# Minibinder design notes: a Ferritin/DPS domain-containing protein from Bacteriovoracales

Target, which may be one domain of a longer protein: MKNADTLKNRPIGEISNENAGQITEFMNGLLANEYALFTKTLNYHWNITGPRFNSLHKFLEEAYNDLLETMDATAERIRVIGEVPISTVEKFNATMKLNERNGHDMSTSQMLGDLFESNLMIQSEIKDFLKKEDLMSADPGTEDFLVATLRDHEKLSWMLKSHLE

Starting binder, an 86-residue minibinder: SGEISEEELEEALEEFREALERYEEADGIEDRISRLFAKLRAVLRMADIMWDHGPELDPDWEEILRALREEAQRVAAELAEAFASR

In silico complex, binder last:
Amino acid sequence: MKNADTLKNRPIGEISNENAGQITEFMNGLLANEYALFTKTLNYHWNITGPRFNSLHKFLEEAYNDLLETMDATAERIRVIGEVPISTVEKFNATMKLNERNGHDMSTSQMLGDLFESNLMIQSEIKDFLKKEDLMSADPGTEDFLVATLRDHEKLSWMLKSHLE
Amino acid sequence: SGEISEEELEEALEEFREALERYEEADGIEDRISRLFAKLRAVLRMADIMWDHGPELDPDWEEILRALREEAQRVAAELAEAFASR
Repeated sequence: MKNADTLKNRPIGEISNENAGQITEFMNGLLANEYALFTKTLNYHWNITGPRFNSLHKFLEEAYNDLLETMDATAERIRVIGEVPISTVEKFNATMKLNERNGHDMSTSQMLGDLFESNLMIQSEIKDFLKKEDLMSADPGTEDFLVATLRDHEKLSWMLKSHLE
Repeated sequence: SGEISEEELEEALEEFREALERYEEADGIEDRISRLFAKLRAVLRMADIMWDHGPELDPDWEEILRALREEAQRVAAELAEAFASR
């Protein structure tokens, strides 16, 4: 009788190296964008002022904490689905440059609008990737993860919009 | 909102100390990324507590808050660097 030790050598999720590479490349880009959104949210949390300060300050705190959880889950999923191609660093850096804004010189509406637009861009990239049916069929665990992640970003957009005037 | 409880403050301090200890012991890039997330979360939680309740907790609260925000920025930068080197 074969022992359970042969199962230790089985890969988690049996997908081809090419499919894993394409999925991991997208997932790293998503992580970079979530990080960029997190840092902008944190910067605006520290710089927001005006008559809605108390409610917006608390809202932005909740938002960056939710983004931290989303980032952590994205990083965990990348580790679960396997090996990362060594050549993704350049694309990661390009994606991370979502935009560079300093909240110090921005109005409240500019801050919230920037976060809303950035969040919509992330949603658009997830939706476009989900259309890659061959990849999603090869890795339904990542498909499910991306759908859940998309809902998280949609909720953030809804909350941002309800604070826009 | 209201006052911070002693239990809530003690929990935040313990989380901060634990995250700092785990960061110093990290092995490999995957473990380092995980510990950087934990450290960033703990530092930001302490910064928010100090912002919301600092004057009640410590007369040096403004200096402490400034230091926590600087540390959060450092940790966020290290996390971005870790992503790039994976």

## The site

The target belongs to the ferritin-like family, whose best-known members store iron. The site was mostly helical. Hydrophobic and aromatic residues (L31, Y35, F38, L68, M71, F92) ran through it, with acidic residues (E61, E69, D72) among them and a loop around P85, I86 and T88 at one edge.

The binder covered this surface with helices 2 and 3. On helix 2, the binder's F37 sat against the target's M71, D72 and A75, L40 and L44 met F38, and W51 lay against F53 and H57. The binder's D48 hydrogen-bonded to H45 and Y64, although it also sat near the like-charged E61. On helix 3, the binder's R69 and Q73 covered the target's W46, A76 made a backbone hydrogen bond to Y35, and F83 reached L31, Y35 and F92. R86, in the loop at the binder's C-terminal end, hydrogen-bonded to N28.

Nothing here was measured in a laboratory: the structures and the effects on binding are all computational predictions. Each round changed one or two binder residues in the template, the best design up to that point.

## Helix 2 and the end of helix 3

Round 1 tested R41E on helix 2. It was a poorer predicted binder, so the starting design remained the template. The binder's R41 had rested against the target's L68, whose neighbor in sequence is the acidic E69, with D72 a little further along the same helix. The mutant's placement was too uncertain to show what E41 touched. A likely reason for the drop is charge: the mutation put a negative side chain where the target was already negative.

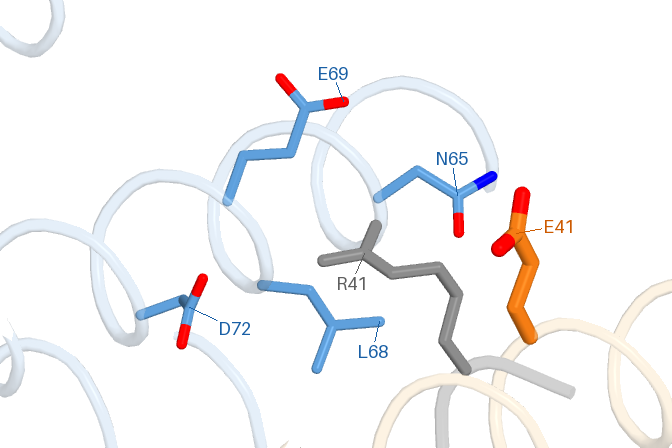
R41E on the binder, with the target's N65, L68, E69 and D72; the old side chain is gray, the new one orange and the target's residues blue. These views use one predicted model apiece and draw its polar contacts as dashes; only those that persist from model to model count as bonds in the text.

Round 2 joined two mutations, F37L on helix 2 and F83V on helix 3. Predicted affinity decreased, and the template did not change. F37 had covered the target's M71, D72 and A75, while F83 had covered L31, Y35 and F92. No reliable contacts could be read for either replacement. The pair removed hydrophobic bulk at two places at once, which may explain the loss, but the round could not say which position mattered more.

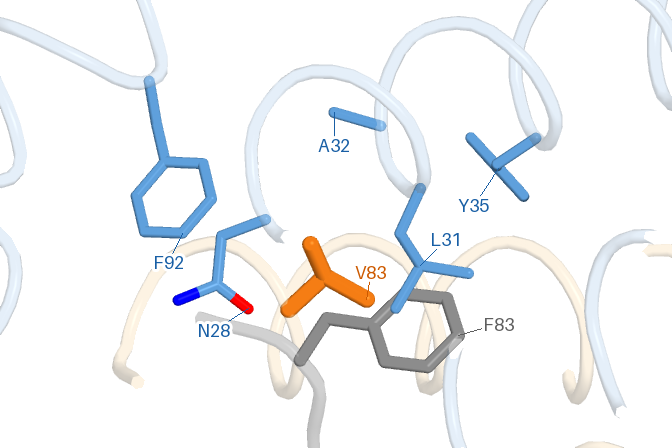
F83V on the binder, with the target's N28, L31, A32, Y35 and F92.

Round 3 paired A77Y with F83L, both on helix 3. The double mutant was a better predicted binder and became the new template. A77 had made only a marginal contact with the target's Y35, whereas Y77 lay against M96. At position 83, leucine kept the contacts with L31 and F92 but gave up the one with Y35. Nearby, the binder's A80 now also touched F92, and A84 touched V89. The added aromatic surface of Y77 may have helped, but the two mutations were not separated, so neither can claim the gain.

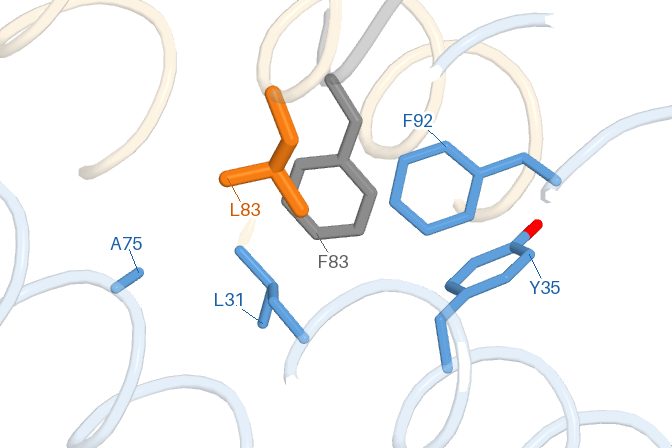
F83L on the binder, with the target's L31, Y35, A75 and F92.

## Positions 83 and 41

Round 4 put a charge at position 83 with L83K. It was a far poorer predicted binder, and the template was kept. L83 had been in contact with the target's L31 and F92, both hydrophobic. The model gave no dependable position for K83, but a positively charged side chain is probably a poor partner for those two residues.

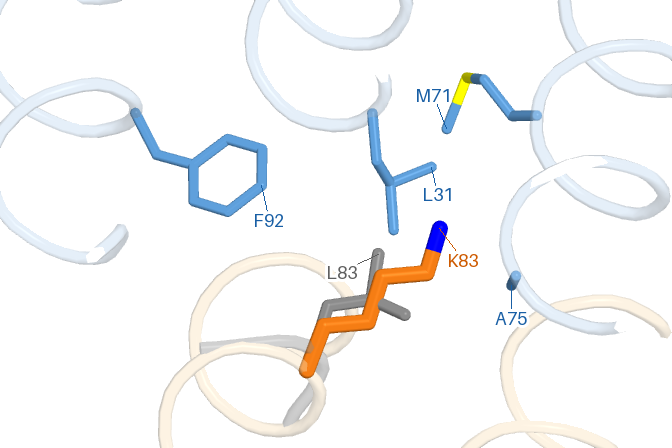
L83K on the binder, laid onto the earlier design's pose, with the target's L31, M71, A75 and F92.

Round 5 made a much subtler change at the same place, L83I. Predicted affinity still decreased, and leucine stayed in the template. Isoleucine has the same number of carbons as leucine and is also hydrophobic, but it branches closer to the backbone. Side-chain shape therefore seems to matter beside L31 and F92, though the uncertain pose of I83 left this as an inference.

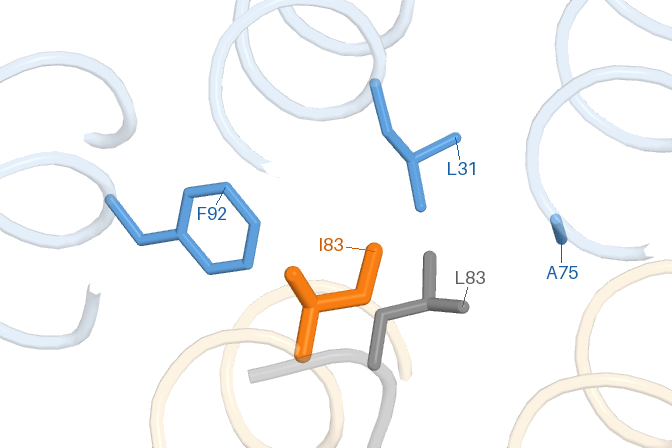
L83I on the binder, with the target's L31, A75 and F92.

Round 6 returned to helix 2 with R41F, and the result was a far poorer predicted binder. The template was unchanged. In that template, the binder's R41 lay along the target's L68 and formed a salt bridge with D72. Phenylalanine could in principle have met L68, but it has no charge to offer D72, and that is the likeliest cost. The mutant's own contacts could not be read with confidence.

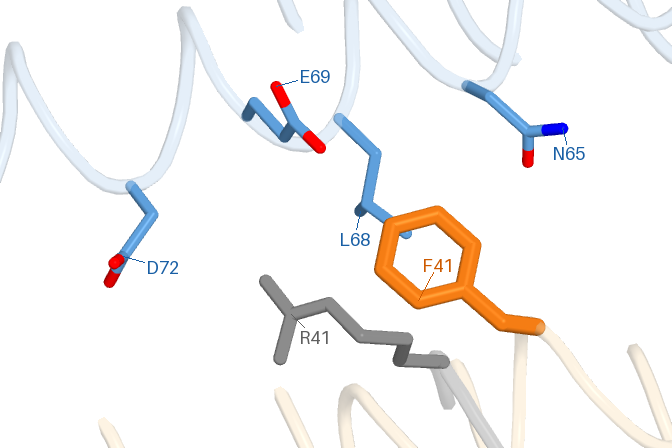
R41F on the binder, with the target's N65, L68, E69 and D72.

Round 7 combined R41N on helix 2 with A80S on helix 3. Predicted affinity decreased sharply, and neither mutation was carried forward. Asparagine is polar but uncharged, so it could not replace the salt bridge to the target's D72. A80 had been touching Y35 and F92, where serine would add a polar group. Neither new side chain was placed reliably, and the share of the loss belonging to each is unknown.

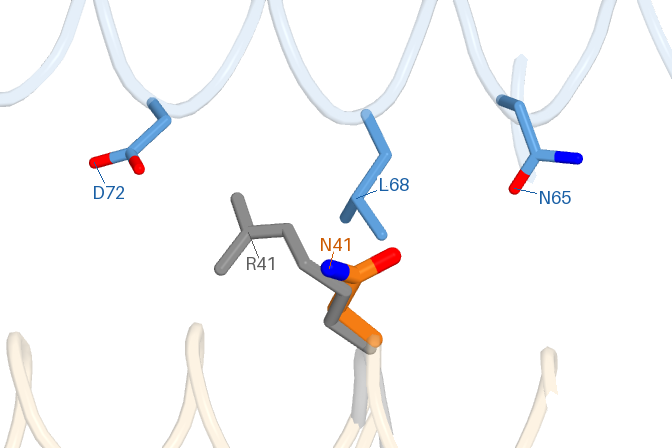
R41N on the binder, laid onto the earlier design's pose, with the target's N65, L68 and D72.

Round 8 tried an aromatic residue at position 83, L83Y. It proved a poorer predicted binder, leaving the template as it was. Tyrosine is larger than leucine and carries a polar hydroxyl, and either feature could have disturbed the contacts with the target's L31 and F92. The pose of Y83 was too uncertain to tell which.

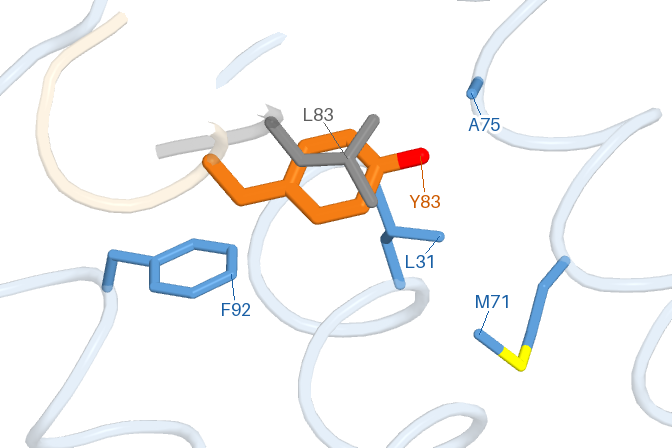
L83Y on the binder, with the target's L31, M71, A75 and F92.

## Salt bridges, aromatic contacts and the loop

Round 9 swapped two arginines, using R41K on helix 2 and R69M on helix 3. The pair was predicted to bind about as well as the template, which was therefore retained. K41 stayed against the target's L68 and formed salt bridges with both E69 and D72. M69 still covered W46, as R69 had. The close match probably reflects the kept positive charge at 41 and the kept contact at 69, although opposing small effects could also cancel out.

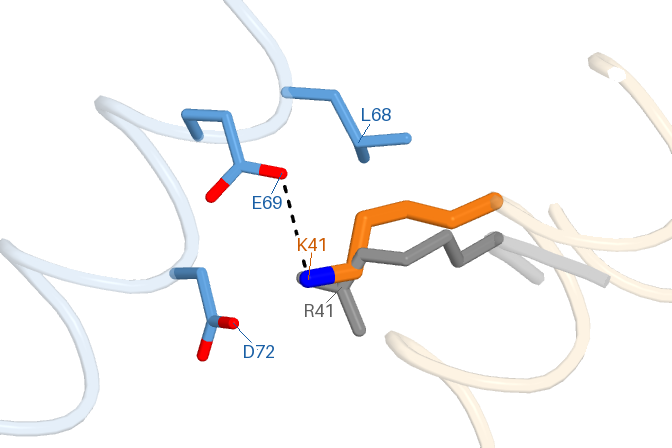
R41K on the binder, with the target's L68, E69 and D72.

Round 10 joined F37L on helix 2 to R86V in the C-terminal loop. The result was a poorer predicted binder, and the template stood. L37 kept the target's M71 and D72 but lost L68 and A75. R86 had hydrogen-bonded to the backbone of A75 while lying close to the like-charged R79; V86 instead made a backbone hydrogen bond to T88. Elsewhere, the binder's L79 gained a contact with Y35, while A80 lost F92. The reduced contact at 37 may have contributed, but the two mutations were not tested apart.

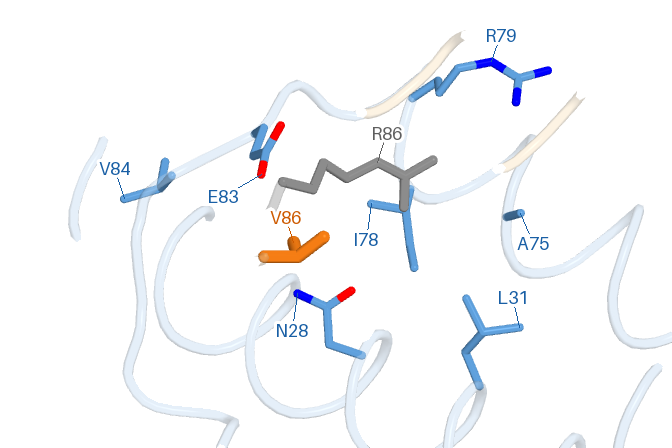
R86V on the binder, with the target's N28, L31, A75, I78, R79, E83 and V84.

Round 11 tested a small polar residue, L83S. Predicted affinity decreased, and the template kept its leucine. S83 made only slight contact with the target's N28 and L31, and its contact with F92 was gone. The binder's E30 also lost R79, and A84 lost both V89 and F92. Serine is probably too short and too polar to replace leucine here.

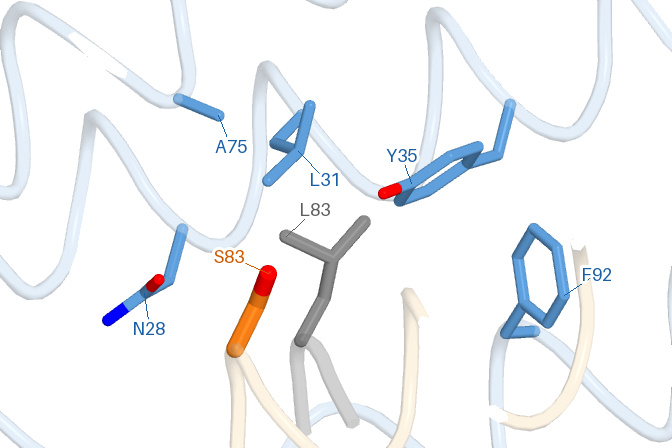
L83S on the binder, with the target's N28, L31, Y35, A75 and F92.

Round 12 changed two helix 2 positions together, F37A and R41E. This was a far poorer predicted binder, and both original residues stayed. F37 had been in contact with the target's L68, M71, D72 and A75, and R41 with L68 and D72. The pair removed a large aromatic group and reversed a charge beside acidic residues, so a large loss is unsurprising. With no reliable pose, it could not be divided between them.

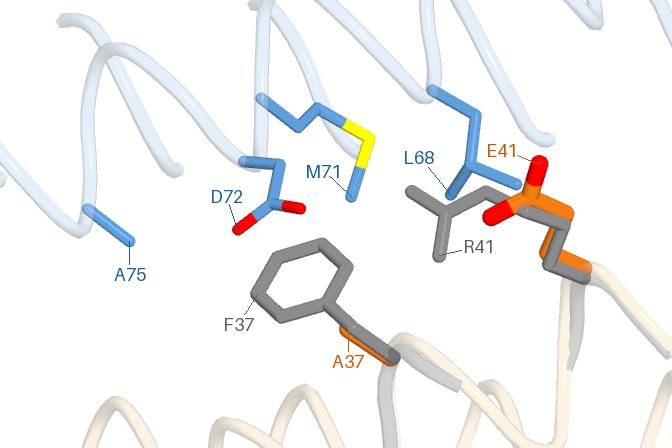
F37A and R41E on the binder, laid onto the earlier design's pose, with the target's L68, M71, D72 and A75.

## The face of helix 3

Round 13 cut position 83 back to a methyl group with L83A. Predicted affinity decreased by a wide margin, and the template was kept. Alanine is hydrophobic but much smaller than leucine, so it probably could not fill the space beside the target's L31 and F92. The contacts do not explain why this loss was larger than the one for serine.

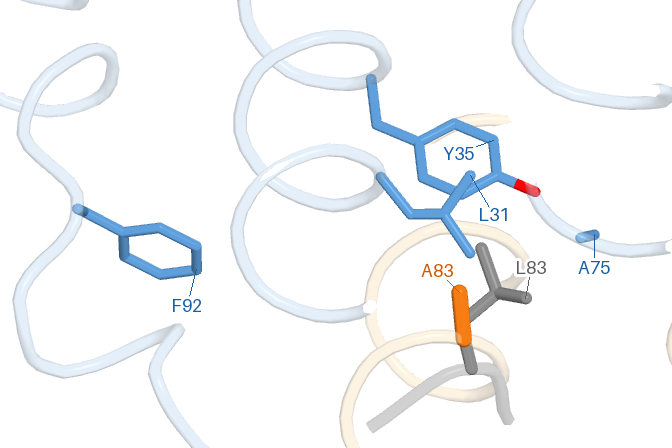
L83A on the binder, with the target's L31, Y35, A75 and F92.

Round 14 tried L83V, which was also a far poorer predicted binder. The template again stayed the same. Valine is one carbon shorter than leucine and branches next to the backbone, as isoleucine does. That shape may suit L31 and F92 badly, though V83 had no pose clear enough to confirm it.

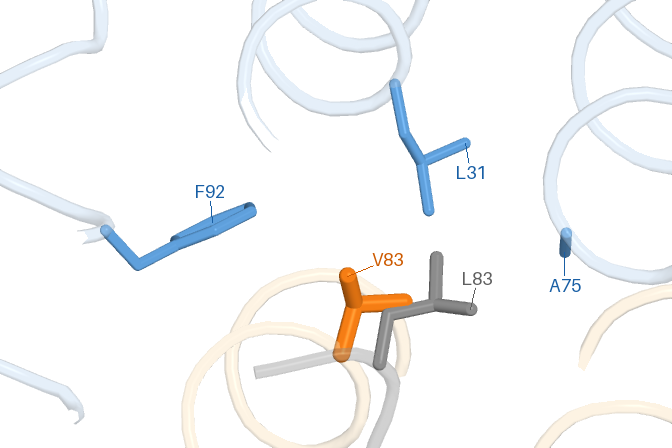
L83V on the binder, with the target's L31, A75 and F92.

Round 15 moved to the middle of helix 3 with A76I. It was a far better predicted binder and became the new template. A76 had contributed a backbone hydrogen bond to the target's Y35. I76 kept that bond and also laid its side chain against Y35 and F38. As a single mutation, it could be credited directly, and the added hydrophobic contact with two aromatic residues is the likely reason.

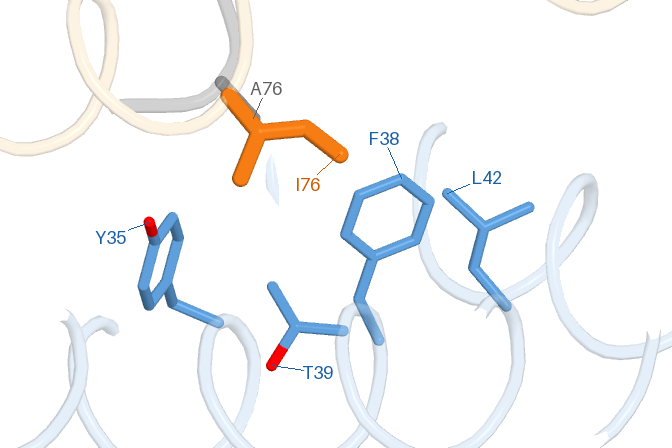
A76I on the binder, with the target's Y35, F38, T39 and L42.

Round 16 tested A80E, one helical turn further along. Predicted affinity fell steeply, and A80 was retained. The alanine had been touching the target's Y35 and M96. Glutamate is larger and negatively charged, which probably suits that largely hydrophobic spot poorly, although its final position was uncertain.

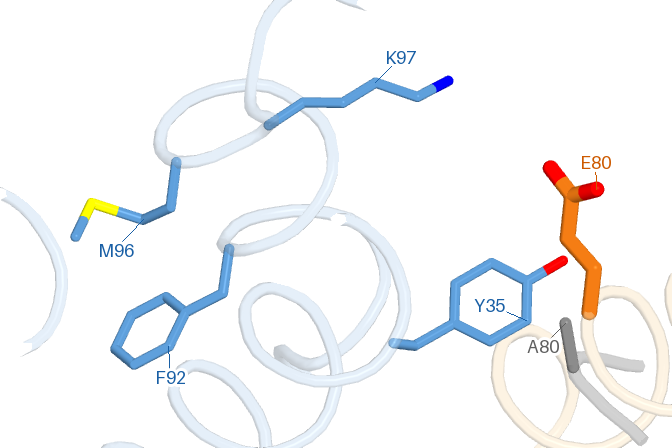
A80E on the binder, with the target's Y35, F92, M96 and K97.

## The C-terminal loop

Round 17 tested R86M. It was a better predicted binder and replaced the template. R86 had hydrogen-bonded to the backbone of the target's A75 and touched I78 and V84. M86 gave up that hydrogen bond and lay against I78 and R79. A flexible, uncharged, hydrophobic side chain probably suits I78 well and avoids placing a second positive charge near R79.

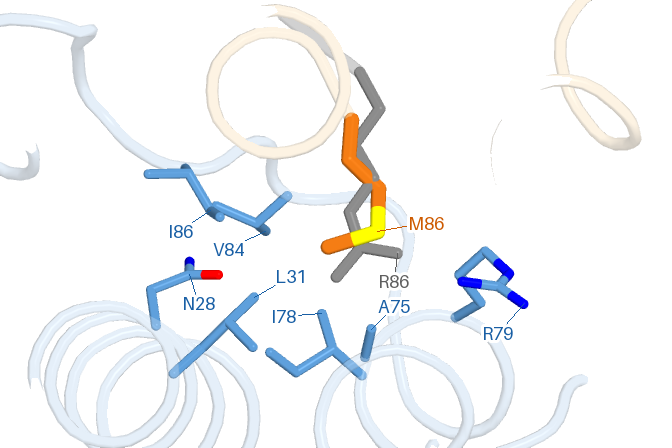
R86M on the binder, with the target's N28, L31, A75, I78, R79, V84 and I86.

This was the best design of the run, predicted to bind far better than the start. It carried A76I, A77Y, F83L and R86M, and its interface was modelled with confidence.

Final binder: SGEISEEELEEALEEFREALERYEEADGIEDRISRLFAKLRAVLRMADIMWDHGPELDPDWEEILRALREEAQRVIYELAEALASM

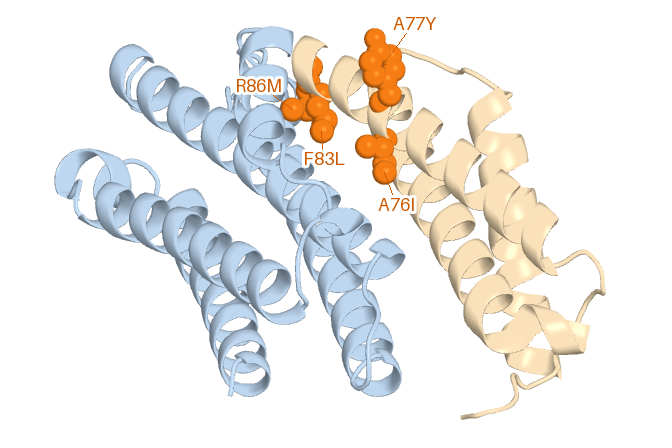
The whole final complex, with the target in pale blue, the binder in pale orange and the side chains that differ from the start as orange spheres.

## What this target wants from a binder

The predictions favored a hydrophobic helix 3 with closely matched side chains. Position 76 rewarded isoleucine against the target's Y35 and F38. Position 83 favored leucine beside L31 and F92: lysine, isoleucine, tyrosine, serine, alanine and valine each did worse there in the same template. Leucine's advantage over the original phenylalanine is less certain, because it arrived with A77Y, and Y77 showed no clear contact in the final model. Position 80 favored a small residue; glutamate was strongly disfavored, while serine was tried only alongside R41N.

On helix 2, position 41 called for a positive charge facing E69 and D72. Glutamate and phenylalanine both failed there as single mutations, and lysine held level when paired with R69M. Phenylalanine at 37 is worth keeping for its contacts with L68, M71 and D72, though its replacements were never tested alone.

In the loop, methionine at 86 was favored over arginine beside I78 and R79. Valine there was tried only with F37L, so its own effect is unknown.

The contacts of L40, L44, D48 and W51 ran through the final model but were never tested by mutation. The main things to avoid are negative charge near E69 and D72, and charged or poorly shaped side chains against L31, Y35 and F92.